The target is a GTP-binding protein from Flavobacterium, possibly a single domain of it: MIKKDKPDNVVFSSEHGYNASLLPYATSVGAPVIKADDLAGWKGMGLNKVKKEFESKFNELKMQYQDLIEEFQWNELVYNARFSFEPIVGEIYHLYKDADGFDFLSLIGPKEWNKEHIATFRLNSDKKWILIN

The starting binder was a nanobody, numbered here sequentially along its chain: EVQLAESGGGLVEPGGSLRLSCAASGRTSDIYLMGWGRQAPGKQRELVATITRGGNIEYVDSVKGRFTISRDNAKNTVYLQMNSLKPEDTAVYYCNALDWDDVLSGDRSWGQGTQVTVSS

A model of the two together, with the target as the first chain:
């Protein structure tokens, strides 16, 4: 027996190439119409779908954790830097490394002088330094 | 477009004082930084003093303790009080302004400048 669109395989008593004249479903009063080989396939596809969703969510959490650690490290770096002023919420500050290797904040942007720029931040109302650049 | 108009330059003796003013007009609502730069003959223009909208201030080391920048946000005006002037302070002084959108680019708007000459 040759299928229109399928390779010539000997696997299974039915294919969902649909069913009517070749394998009529038998029903009895009150019994559901279920093919046993379709149930195993249904369960396998269901489990694989659930597995892929869980793997995707795990990878999202892993990335969020890495982002949180990186954000904390930036804030630790800024709070250990030298300030010549008290930063104001909503304002933008640039972090540099001086010739002696110490970090400092400045109002002067990285394209306005020849200092080693590390990153640029905005201070938010929770005293968190938000990386801009 | 922001327009900047400086005033207050002149000739003073060493140890003297001058007060520069700069009024901004036009599209002033987005101005974040205002400040002053200067250009001495044969030298590149340098930033001298910068003040944020919130009042944070930074000076170049050579004027620290002698110059004071201040800002009146209601008038969109920045001032530079220059005390204990030295001959090396002789330059054309330029007002500048930096829009919030230009913080990373550093593309300041500059005025036409006012001459400050310190000479005995």
């Amino acid at each position: 027996m040759i299928k229109k669109d399928k390779p010539d395989n000997v696997v299974f008593s039915s294919e969902h190439g649909y069913n009517a004249s070749l394998l009529p479903y038998a029903t009895s009063v009150g019994a559901p119409v279920i093919k046993a080989d379709d149930l195993a396939g249904w369960k396998g596809m269901g489990l694989n779908k659930v597995k892929k969703e869980f793997e995707s969510k795990f990878n999202e959490l892993k990335m969020q954790y890495q982002d949180l650690i990186e954000e904390f490290q930036w804030n630790e770096l800024v709070y250990n830097a030298r300030f010549s002023f008290e930063p104001i919420v909503g304002e933008i500050y640039h972090l540099y490394k001086d010739a002696d290797g110490f970090d400092f904040l400045s109002l002067i942007g990285p394209k306005e002088w020849n200092k080693e720029h590390i990153a640029t931040f905005r201070l938010n109302s929770d005293k968190k330094w938000i990386l801009i650049n | 477009e922001v327009q900047l108009a400086e005033s207050g330059g002149g000739l003073v003796e060493p140890g003297g004082s001058l007060r520069l003013s700069c009024a901004a007009s036009g599209r002033t609502s987005d101005i974040y930084l205002m400040g002053w730069g200067r250009q001495a003959p044969g030298k590149q223009r340098e930033l001298v003093a910068t003040i944020t909208r919130g009042g944070n201030i930074e000076y170049v080391d050579s004027v620290k303790g002698r110059f004071t920048i201040s800002r009146d946000n209601a008038k969109n005006t920045v001032y530079l009080q220059m005390n204990s002037l030295k001959p090396e302070d002789t330059a054309v002084y330029y007002c500048n302004a930096l829009d919030w959108d230009d913080v990373l680019s550093g593309d300041r708007s500059w005025g036409q400048g006012t001459q400050v000459t310190v000479s005995s």

All structures and binding effects below are computed estimates that only experiments could confirm.

Trial 1 was T52→P in the binder's CDR2, where threonine hydrogen-bonded to target E91 and packed against E91 and L107. The predicted verdict was strongly destabilizing for binding. The variant could not be placed reliably, perhaps because proline cannot donate that hydrogen bond.

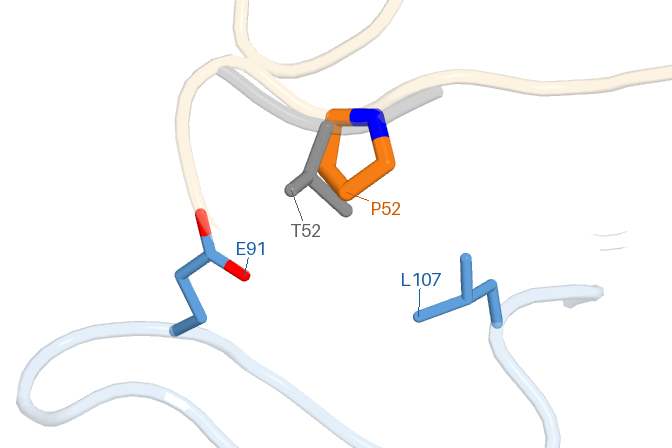
T52→P overlaid on the earlier pose near target E91 and L107, with the old side chain gray, the new one orange and target residues blue. Throughout, dashed lines are the polar contacts of just the one model drawn; the description keeps to bonds found in a majority of the models.

Trial 2 was Y32→F in CDR1. The tyrosine lay against target E91 and I92 and hydrogen-bonded to the I92 backbone. Predicted binding was worse than that of the best design so far. No dependable pose emerged, and the ring may need some polar character here.

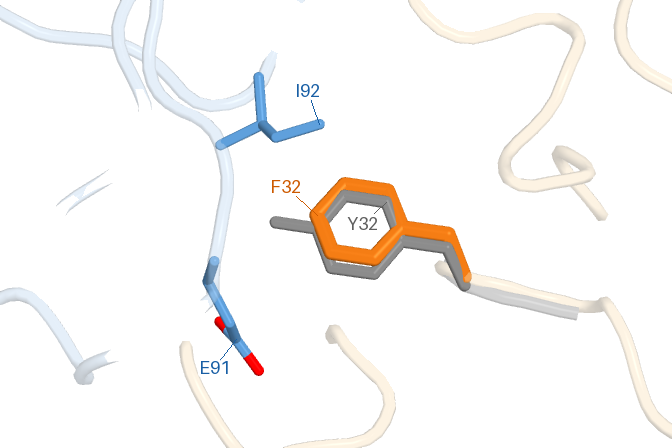
Y32→F beside target E91 and I92.

Trial 3, T52→Y, returned to the threonine that touched target E91 and L107. This substitution tended to worsen modelled binding greatly. Its contacts were unresolved, but a bulky ring probably cannot reproduce threonine's short-range bond to E91.

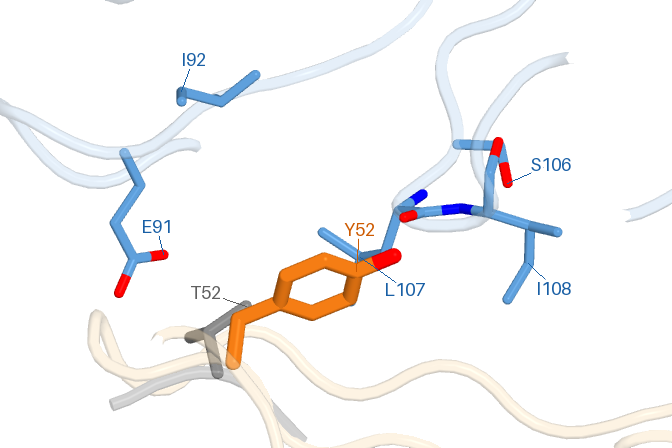
T52→Y overlaid on the earlier pose, with target E91, I92, S106, L107 and I108.

Trial 4 was G106→D, at a CDR3 glycine that only grazed target E112. The predicted effect was much weaker binding. With no trustworthy pose, one possibility is that the loop needs glycine's small size or flexibility.

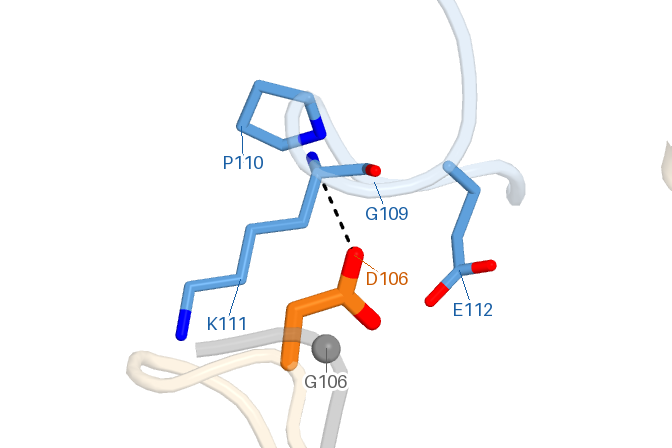
G106→D beside the target loop from G109 to E112.

Trial 5 was N56→Y in CDR2. The asparagine packed against target F85 and I88 and hydrogen-bonded to Y93 and the E86 backbone. Applied to the best design so far, the substitution was predicted to disfavor binding heavily. The binder's position became uncertain, and tyrosine may be too large for this site.

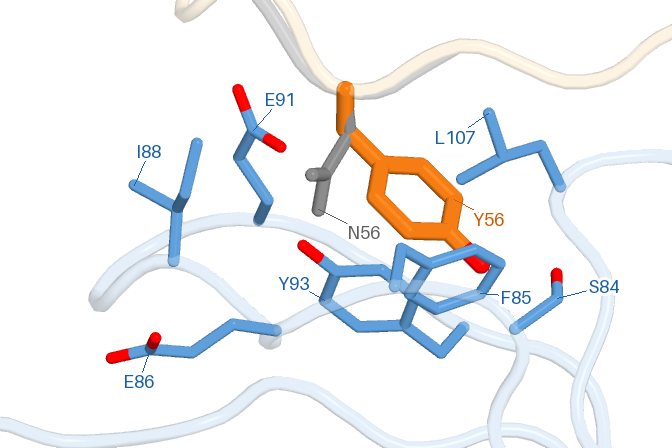
N56→Y overlaid on the earlier pose, with target residues including F85, E86, I88 and Y93.

Trial 6 was E58→D in CDR2. The glutamate rested on target S106 and L107, hydrogen-bonding to S106 and the L107 backbone. The computed verdict was severely destabilizing for binding. No convincing pose was found. Aspartate keeps the charge but is one carbon shorter, so it may not reach those partners.

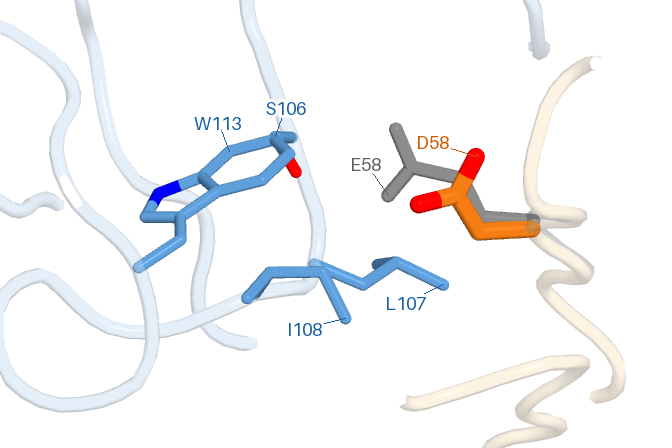
E58→D overlaid on the earlier pose, with target S106, L107, I108 and W113.

Trial 7 was L33→K, at a CDR1 leucine in marginal contact with target L107. Modelled binding fell far below that of the best design so far, and the pose was indeterminate. So light a contact hardly explains the loss, although leucine might support the binder's own structure.

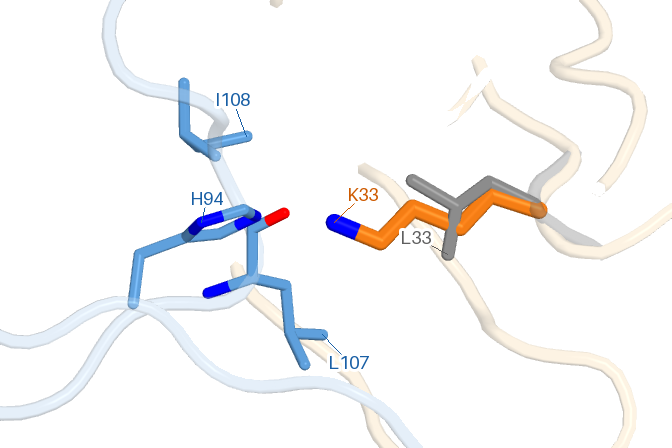
L33→K overlaid on the earlier pose, with target H94, L107 and I108.

Trial 8, R108→Y, replaced a CDR3 arginine that lay against target E112 and formed a salt bridge with it. This tended to make predicted binding much worse. The complex could not be modelled with confidence, plausibly because neutral tyrosine gives up the charge pairing.

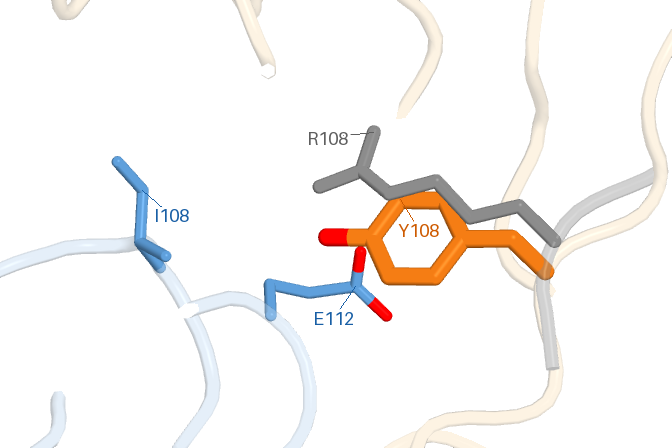
R108→Y beside target I108 and E112.

Trial 9 was L33→G, removing the side chain that brushed target L107. The predicted effect was far weaker binding, again without a reliable pose. Taken with the lysine result, this suggests that the position needs hydrophobic bulk, perhaps to brace the neighboring loops.

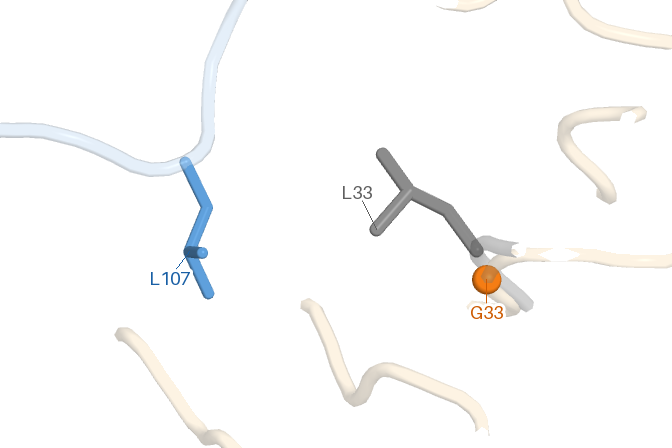
L33→G beside target L107.

Trial 10 was E58→L, at the glutamate bonded to target S106 and the L107 backbone. In the model, it strongly disfavored binding, and the new contacts could not be established. Leucine's side chain cannot hydrogen-bond, so both reach and polarity appear to matter here.

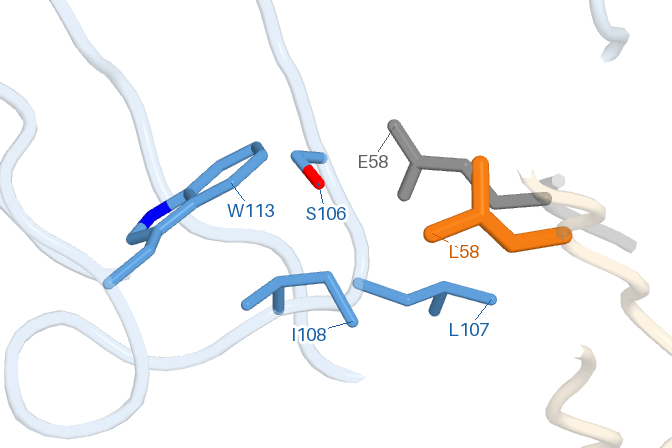
E58→L with target S106, L107, I108 and W113.

Trial 11 was Y32→H, at the tyrosine touching target E91 and I92. The predicted verdict was roughly neutral for binding, and tyrosine was kept. Histidine still packed against E91 but lost the I92 contacts, including the hydrogen bond, while binder W100 gained contact with E91. That bond therefore seems dispensable, and a polar ring may suit the spot beside E91 better than phenylalanine does.

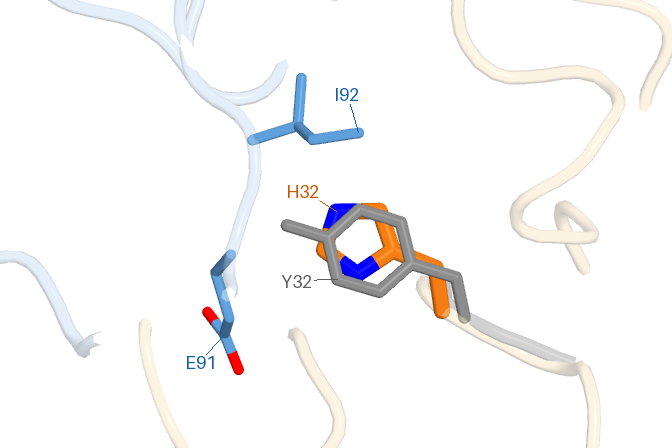
Y32→H beside target E91 and I92.

Trial 12 was L104→M in CDR3, where leucine sat against target T120 and N133. Computed binding was far poorer than that of the best design so far. No pose was credible enough to show why, though leucine's branched shape may fit better than a flexible methionine.

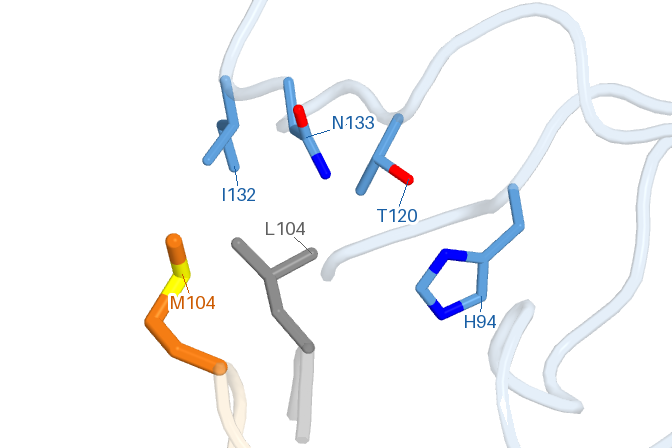
L104→M overlaid on the earlier pose, with target H94, T120, I132 and N133.

Trial 13 was T50→P, at a CDR2 threonine that lightly touched target L107 and I108. This tended to improve predicted binding, and the variant became the best design so far. Proline made the same faint contacts, so they do not explain the gain. It may stiffen the backbone or better suit these nonpolar neighbors.

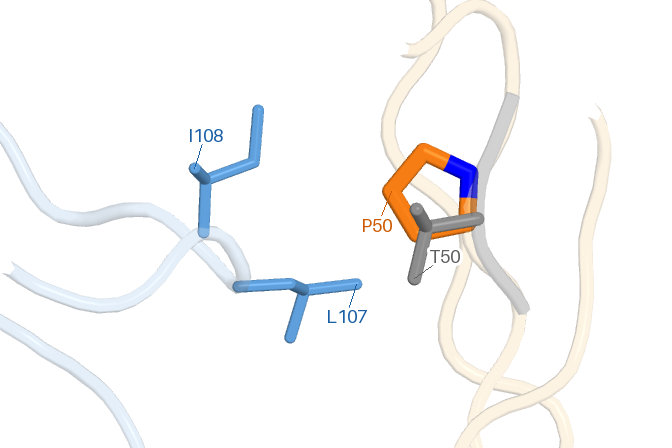
T50→P beside target L107 and I108.

Trial 14 was N56→V, made on the P50 design, in which the asparagine touched target F85, I88 and Y93 and hydrogen-bonded to Y93 and the E86 backbone. The predicted effect was stronger binding, and the substitution was carried forward. Valine gave up both hydrogen bonds and the Y93 contact, kept F85 and I88, and reached L107. A compact nonpolar side chain probably fits this hydrophobic patch where tyrosine was too bulky.

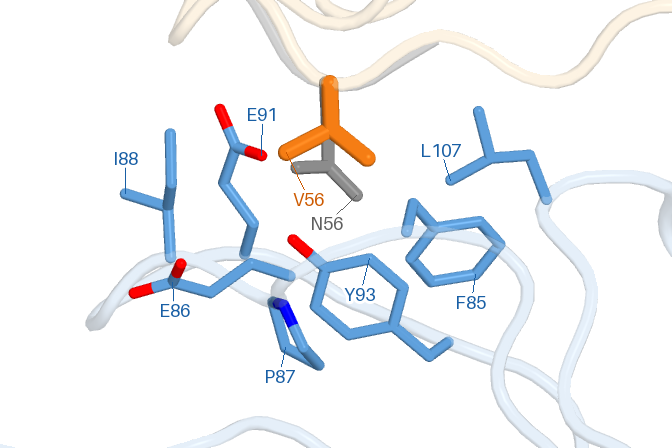
N56→V with target residues including F85, E86, I88, Y93 and L107.

Trial 15 was G106→R, at the glycine skimming target E112. Applied to the best design so far, it was predicted to disfavor binding sharply and was dropped. Arginine packed against target K111 and hydrogen-bonded to its backbone, while binder W100 lost contact with E91. Since both charges fared badly here, the added side chain itself may disturb CDR3.

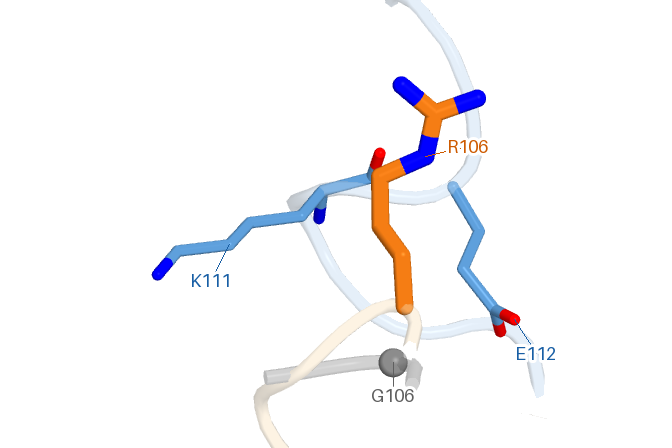
G106→R beside target K111 and E112.

The best design overall carried T50→P + N56→V. It was predicted to bind far better than the starting nanobody, with moderate confidence in the modelled interface.

Its sequence was: EVQLAESGGGLVEPGGSLRLSCAASGRTSDIYLMGWGRQAPGKQRELVAPITRGGVIEYVDSVKGRFTISRDNAKNTVYLQMNSLKPEDTAVYYCNALDWDDVLSGDRSWGQGTQVTVSS

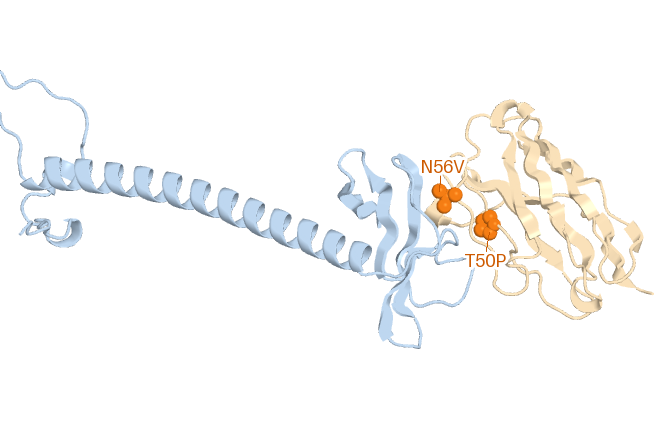
The final complex, with the target pale blue, the binder pale orange and the side chains that differ from the start as orange spheres.

Against this target, the predictions favored compact nonpolar residues around the patch formed by F85, I88 and L107: valine at binder position 56 and proline at 50, which packed against L107 in the final model. They also favored keeping the polar anchors, with binder T52 bonded to target E91, E58 reaching S106 and the L107 backbone, and R108 paired with E112. Binder position 32 suited a polar ring, either tyrosine or histidine, and leucine was preferred at 33 and at 104, the latter against target T120 and N133. Binder L47, G54, W100 and V103 also contacted the target but were never varied.

The changes to avoid, by these predictions, were a large ring at binder position 52 or 56, proline at 52, phenylalanine at 32, a shorter or nonpolar residue at 58, loss of the positive charge at 108, and a charged side chain in place of G106. Even L33 and G106, which hardly touched the target, tolerated none of the substitutions tried.